A tyrosine on a helix of the target, a response regulator receiver protein from the Microgenomates group, touches both chains of the starting antibody Fv. Around it lie hydrophobic side chains and loops bearing aspartates.

Target sequence: MKKILIIEDDFYIRSLYRQSFLNANYEVDEAADGDEALNLFKTRNYDIILLDIMLPRVNGLDVLRIIRSIASPKSKTSVFVMTNLGSGNETNEAMKIGANKCILKANYEPHQLVKEVDDYLLSKNTANASSQTTVPQSSS

Starting design: VH: DVQLKQSGPGLVQPSQSLSITCTVSGFGFSSFSYHWVRQSPGKGLEWLGVIIPFGVGFYNAAFISRLTISKDNSKSQVFFKMNSLQANDTGIYYCGRALSSGIIGYWGQGTSVTVSS VL: DIQMTQTTSSLSASLGDRVTISCRASQDVSYYLNWYQQKPDGTVKLLIYYASRLYSGVPSRFSGSGSGTDYSLTISNLEQEDIATYFCQQYYGKTATFGGGTKLEIK

In silico complex, binder last:
Amino acid sequence: MKKILIIEDDFYIRSLYRQSFLNANYEVDEAADGDEALNLFKTRNYDIILLDIMLPRVNGLDVLRIIRSIASPKSKTSVFVMTNLGSGNETNEAMKIGANKCILKANYEPHQLVKEVDDYLLSKNTANASSQTTVPQSSS
Amino acid sequence: DVQLKQSGPGLVQPSQSLSITCTVSGFGFSSFSYHWVRQSPGKGLEWLGVIIPFGVGFYNAAFISRLTISKDNSKSQVFFKMNSLQANDTGIYYCGRALSSGIIGYWGQGTSVTVSS
Amino acid sequence: DIQMTQTTSSLSASLGDRVTISCRASQDVSYYLNWYQQKPDGTVKLLIYYASRLYSGVPSRFSGSGSGTDYSLTISNLEQEDIATYFCQQYYGKTATFGGGTKLEIK
Repeated sequence: MKKILIIEDDFYIRSLYRQSFLNANYEVDEAADGDEALNLFKTRNYDIILLDIMLPRVNGLDVLRIIRSIASPKSKTSVFVMTNLGSGNETNEAMKIGANKCILKANYEPHQLVKEVDDYLLSKNTANASSQTTVPQSSS
Repeated sequence: DVQLKQSGPGLVQPSQSLSITCTVSGFGFSSFSYHWVRQSPGKGLEWLGVIIPFGVGFYNAAFISRLTISKDNSKSQVFFKMNSLQANDTGIYYCGRALSSGIIGYWGQGTSVTVSS
Repeated sequence: DIQMTQTTSSLSASLGDRVTISCRASQDVSYYLNWYQQKPDGTVKLLIYYASRLYSGVPSRFSGSGSGTDYSLTISNLEQEDIATYFCQQYYGKTATFGGGTKLEIK
């Protein structure tokens, strides 16, 4: 069973995402702010994190920086950054910090977001399987 | 600049429907949530509902059976429709645009609604 | 629903005064609290969001504070244009709710 953490302070958007991923057989944890999110992240493992840029008290990109800075394999957890505005500056900054994808919320109905996540995780598992079966030749 | 302009005032007879159009100028209409709030002498300010960016409405439980919020992204318009109005629905109805979440950063001018007895 | 209480419905103060308007929630709202100003003509503006963040263009004489269930709006150096009704609003719960308002009058 795939496990997702949804980090979104908007109750209505978060509730809709939760229900959509539950319907898709995900185990779902939720956080409404960065502190709650980081506490869950410290104690649990996730296949993917949905992270809103606009969080109470902190920029969501600061949460991403913390996730990526942890001395643990968990620092590699897949993260989709969610935004209301498709500004190139936000998108570029998120990708530089280590987001795996940026999603403009208005472009994705909940079932479409589930599909994006499913397709991403499938492609990641295929890439990981290829990497595990292929050892790079280090010849000169 | 973001501005929200509401359709004109309404005199509504009991049991009739109320329709208000909120026309939004400025950038980014489709990417924001829009809230509706009313003000009445008996209950002060009441949150009625919201429409989020992908067009799904969420409503105050007290109004869900008779309230529909919708929008048209191509016209930058949000629509409010409430059925079966009664005298205690008299008040001023506001549309608002969220900065984020439930933070209503821009408010319409209000639509005065009177439900005659 | 989370009930928001502003126990002072009306407040009179002099120009230049510091006034504090209180707001209490029926449960912890974790800083998900806004303050709005409604002018006598019905115009509504956001003043403070997320308990203490000053909205763009709002004079710095406005400030917000508090945590948990207890929040306050402070207006320092009161000016004539501050004649208005002030509302708190929580957005922590399923249904956003407003306080009953505090009407501020000069003198």

The structures here are predicted, and every effect on binding is computed from them rather than measured. Numbering runs sequentially along each chain. Binder residues carry VH or VL, and unprefixed residues belong to the target.

That tyrosine, Y12, starts out against VH W47, VH V50 and VH F58, with a hydrogen bond to the backbone of VL K94.

## Two heavy-chain loops

What does VH S33Q/F54L do? It scores far below the starting design. VH S33 only grazes D10, whereas VH F54 in CDR-H2 nestles among L16, Y17, E109 and P110. The variant cannot be placed reliably on the target, so lost aromatic packing is only a plausible explanation.

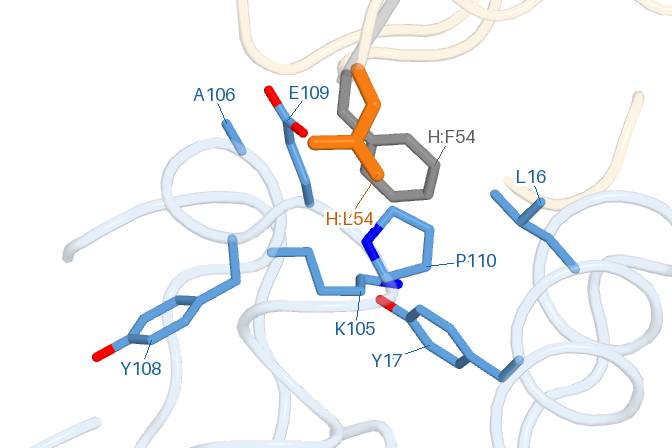
VH F54L near L16, Y17, E109 and P110, with the old side chain gray, the new one orange and target residues blue. The close-ups each come from a single predicted structure, whose polar contacts are dashed; the text follows the consensus of the predictions, so the two can differ.

## Arginine in CDR-L1

How does VL Y32R/A96P fare? It scores above the start and becomes the best design so far. VL Y32 rests against D9 and P56; the arginine instead forms salt bridges with D9 and D33, keeping a hydrogen bond to the A32 backbone. Charge pairing probably helps, though VL A96P comes with it, making no steady contact before or after.

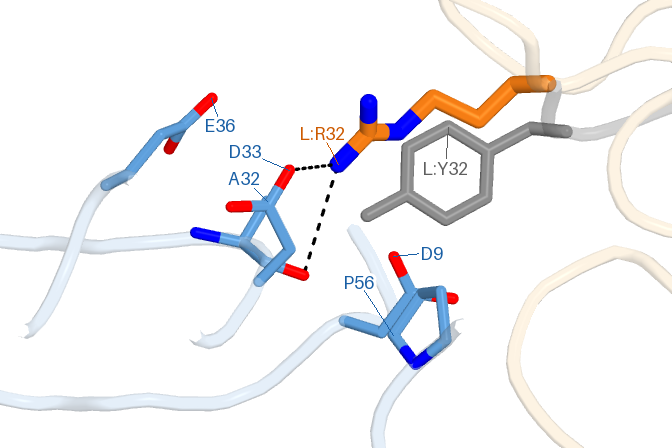
VL Y32R beside D9, A32, D33 and P56.

## Leucine in CDR-H1

And VH S31L? This variant scores above the best design so far and is kept. The serine's hydrogen bond to the N84 backbone gives way to leucine packing against A106, suggesting that a nonpolar contact is worth more here.

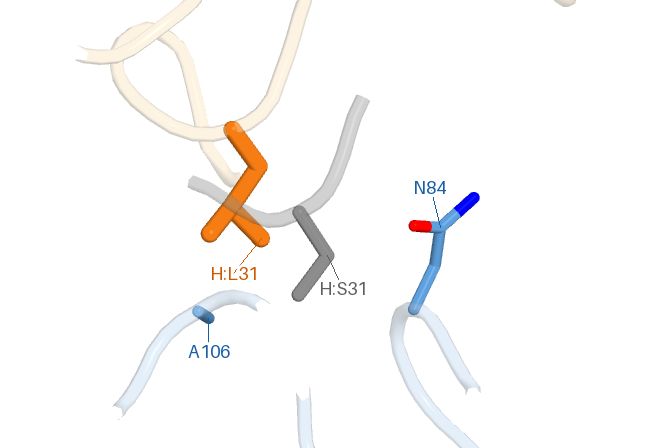
VH S31L with N84 and A106.

## Histidine in CDR-H2

What happens with VH F58H? It scores far below the best design so far. The phenylalanine lies against Y12 and S15, while histidine touches only Y12, and VH I52 loses its own Y12 contact. A smaller, more polar ring seems a poor cover for this helix.

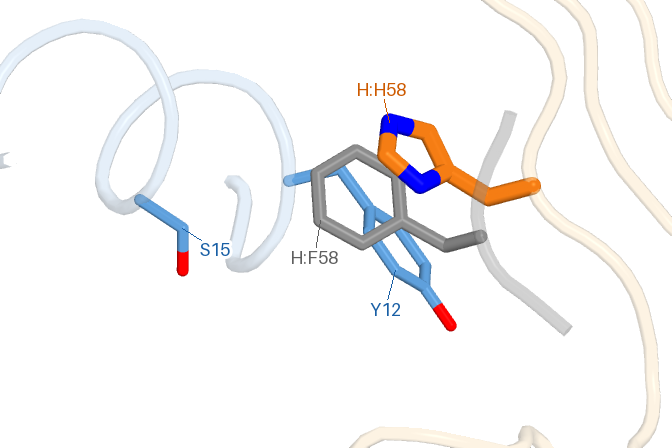
VH F58H next to Y12 and S15.

## Tyrosine and methionine in VL

Where does VL R32Y/S52M score? Far below the best design so far. The restored tyrosine touches A32 and hydrogen-bonds to D33, but cannot form the salt bridges to D9 and D33. Neither residue at VL 52 has a steady target contact, so the lost charge is the likelier cause.

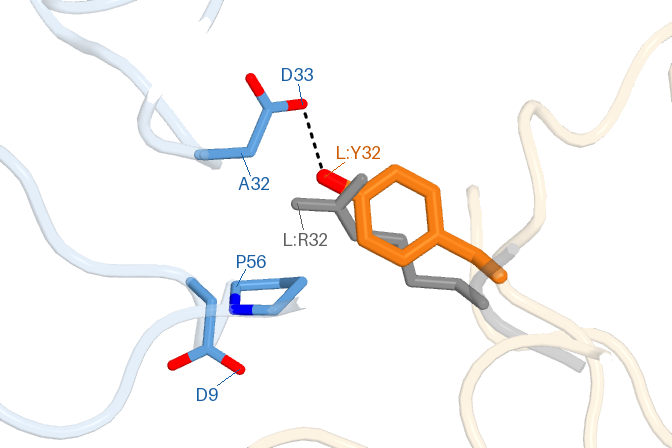
VL R32Y among D9, A32, D33 and P56.

## Lysine in CDR-H2

What about VH F54K? The lysine variant scores far below the best design so far. The phenylalanine, now modelled against Y108, E109 and P110, is replaced by a side chain that packs only against L16. A flexible, charged chain probably cannot fill the space as a flat ring does.

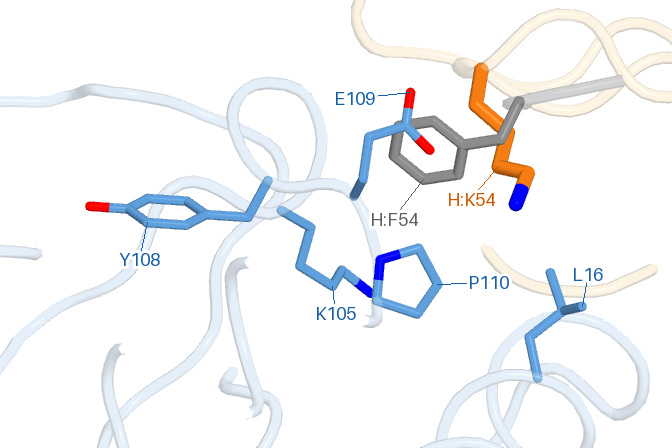
VH F54K with L16, Y108, E109 and P110.

## The proline next door

What comes of VH P53L? It scores above the best design so far and carries forward. Proline hardly reaches I13, but leucine packs against I13, K105 and A106. The longer side chain appears to fill a gap between helical stretches of the target, and VH H35 also gains contact with Y12.

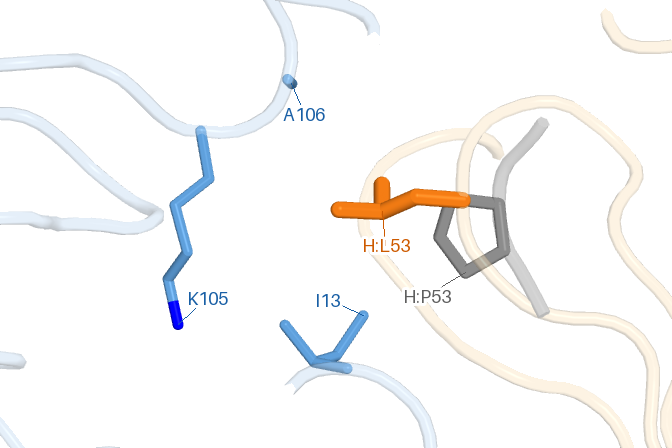
VH P53L beside I13, K105 and A106.

## Proline in CDR-L3

How does VL K94P compare? It scores below the best design so far. Both versions are modelled with F11 packing and a backbone hydrogen bond to Y12, so the local contacts do not explain the drop. Farther off, VH H35 loses touch with Y12.

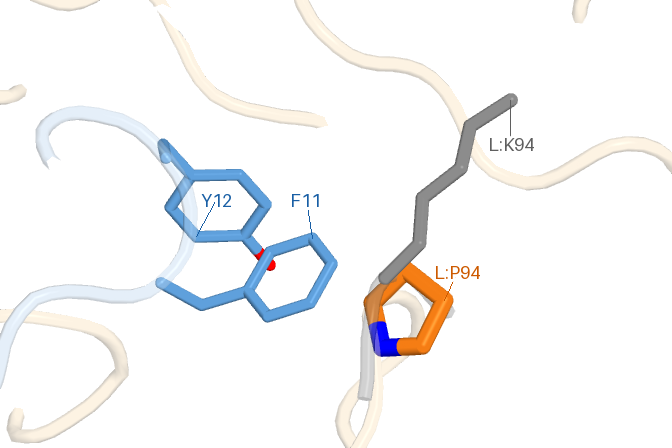
VL K94P alongside F11 and Y12.

## Glutamate in CDR-H1

What is the effect of VH L31E? The variant scores below the best design so far. Leucine by now only brushes N84, L85 and A106, and glutamate packs more closely against them. Sheltering an unpaired charge may cost more than that packing returns, although contacts also shift elsewhere.

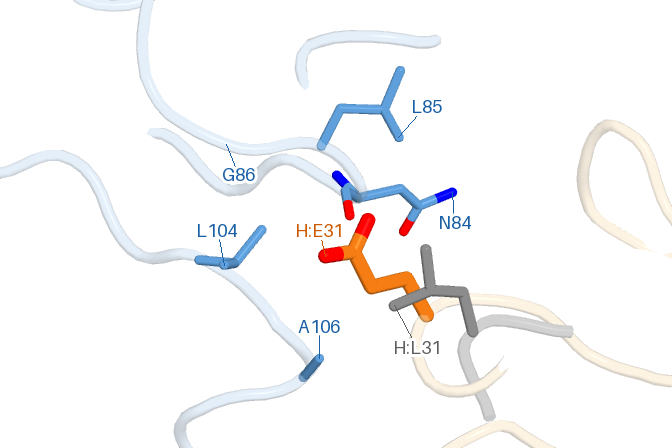
VH L31E near N84, L85 and A106.

## Two smaller side chains

Where does VH I52T/S101A land? It scores above the best design so far, and both substitutions stay. Threonine at VH 52 keeps isoleucine's I13 contact but leaves Y12. In CDR-H3, the alanine retains its backbone hydrogen bond and packing with D10, adds D9, and gives up serine's bond to the F11 backbone. VH F54 meanwhile shifts toward I13, Y17 and K105. Either substitution could be responsible.

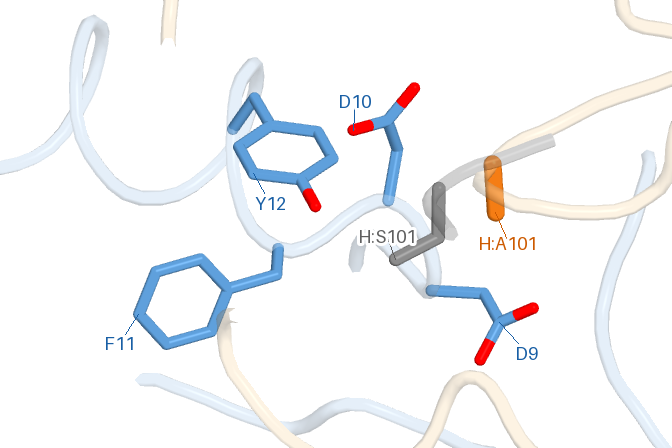
VH S101A with D9, D10, F11 and Y12.

## An aromatic swap on each chain

How does VH F58Y with VL Y49W do? The pair scores below the best design so far. Tyrosine at VH 58 meets Y12 and L16 just as phenylalanine does, while tryptophan at framework position VL 49 loses the M54 contact. That loss may be the cause, but a cost from the new hydroxyl cannot be excluded.

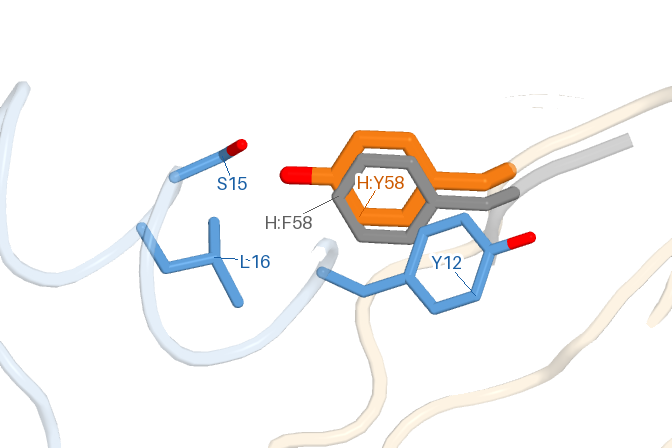
VH F58Y beside Y12, S15 and L16.

## Isoleucine and proline in VH

What follows from VH T52I/L99P? It scores below the best design so far. Isoleucine regains Y12, but VH F54 loses I13 and K105. In CDR-H3, leucine's packing against M54 disappears, with proline merely skimming N84. The penalty could arise in either loop.

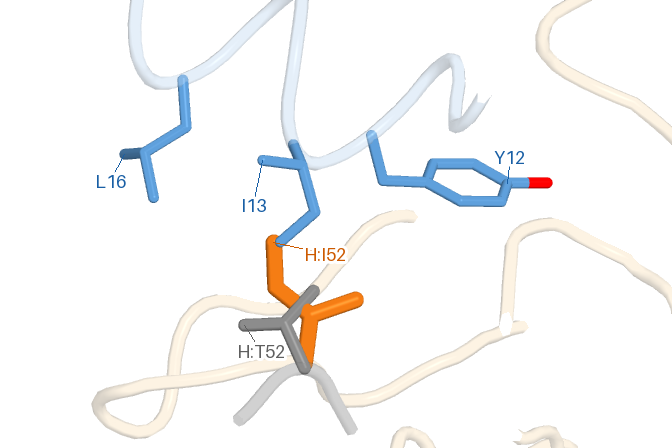
VH T52I next to Y12, I13 and L16.

## Valine in CDR-H1

Does VH F32V move the result? It scores about level with the best design so far and is not adopted. Phenylalanine leans on L85 and valine makes no steady contact, which suggests this interaction contributes little.

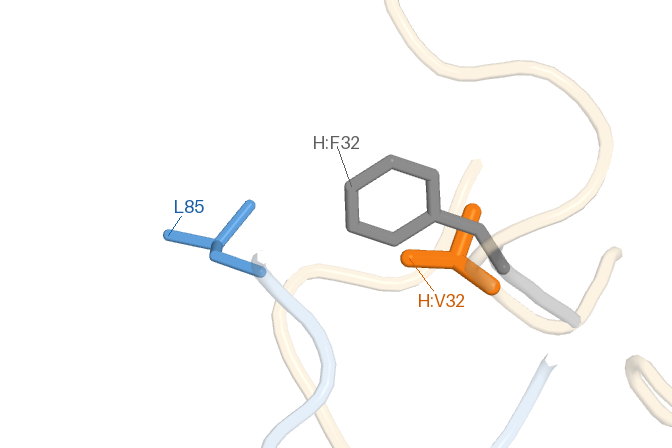
VH F32V and L85.

## Tryptophan and histidine

What does VH F54W with VL Y91H bring? This variant scores above the best design so far and replaces it. Tryptophan keeps the contacts with I13, Y17, K105, E109 and P110, adds L16, and hydrogen-bonds to the backbone at K105 and Y108. Its broader ring and NH donor plausibly suit a hydrophobic pocket edged with backbone carbonyls.

The light-chain substitution may contribute too. VL Y91 hydrogen-bonds to D9, whereas the histidine scarcely reaches it, and VL Y50 takes over that bond.

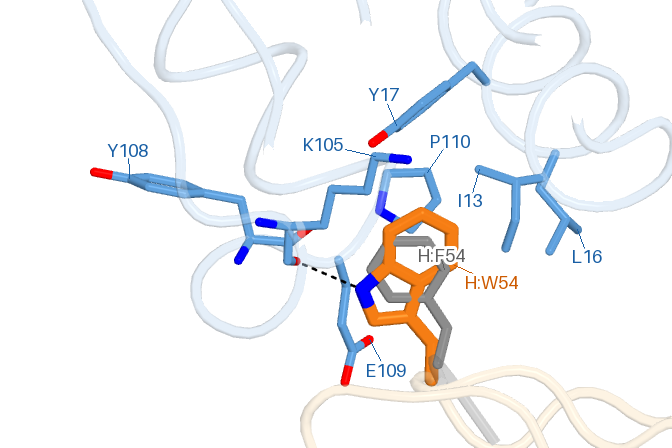
VH F54W among I13, L16, Y17, K105, Y108, E109 and P110.

## Both CDR3 loops

How does VH I103P with VL T95N turn out? It scores below the best design so far. VH 103 loses a glancing contact with M54, and VL 95 only brushes Y12 either way. These contacts explain little, though VH A101 stops packing against D10, perhaps because proline reshapes CDR-H3.

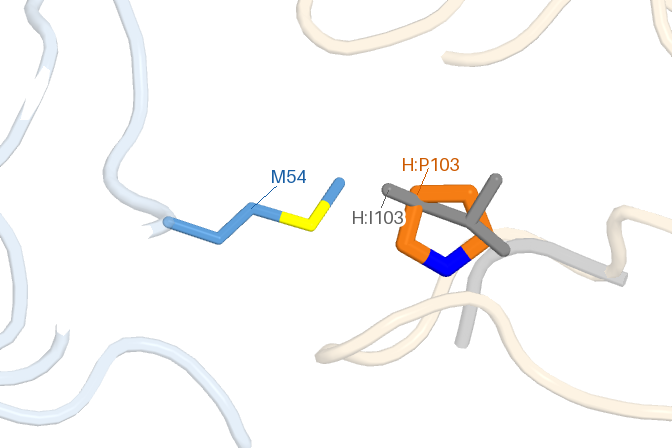
VH I103P and M54.

## The resulting design

The best design overall carries VH S31L/I52T/P53L/F54W/S101A and VL Y32R/Y91H/A96P. It scores far above the start, and its interface is predicted with confidence.

Final design: VH: DVQLKQSGPGLVQPSQSLSITCTVSGFGFSLFSYHWVRQSPGKGLEWLGVITLWGVGFYNAAFISRLTISKDNSKSQVFFKMNSLQANDTGIYYCGRALSAGIIGYWGQGTSVTVSS VL: DIQMTQTTSSLSASLGDRVTISCRASQDVSYRLNWYQQKPDGTVKLLIYYASRLYSGVPSRFSGSGSGTDYSLTISNLEQEDIATYFCQQHYGKTPTFGGGTKLEIK

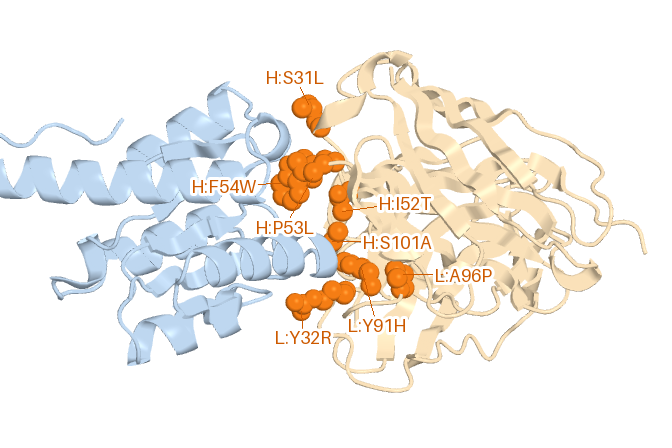
The final complex, with the target pale blue, the binder pale orange and side chains that differ from the start as orange spheres.

## What this target wants

The predictions favor a large aromatic at VH 54, in the pocket formed by I13, L16, Y17, K105 and P110, with leucine beside it at VH 53. They favor a hydrophobic cover for Y12, with phenylalanine at VH 58 joining VH W47 and VH V50. On the acidic side, they favor arginine at VL 32, paired with D9 and D33.

Leucine is preferred to serine or glutamate at VH 31, while the ring at VH 32 appears dispensable. Small residues at VH 52 and VH 101, and M54 packing by VH L99 and VL Y49, also look favorable, though that evidence comes only from paired substitutions.

The predictions argue most strongly against lysine at VH 54, histidine at VH 58 and, probably, removing the charge at VL 32. Proline calls for care: every variant that puts it at a position touching the target scores lower, while VL P96, with no steady contact, is tolerated.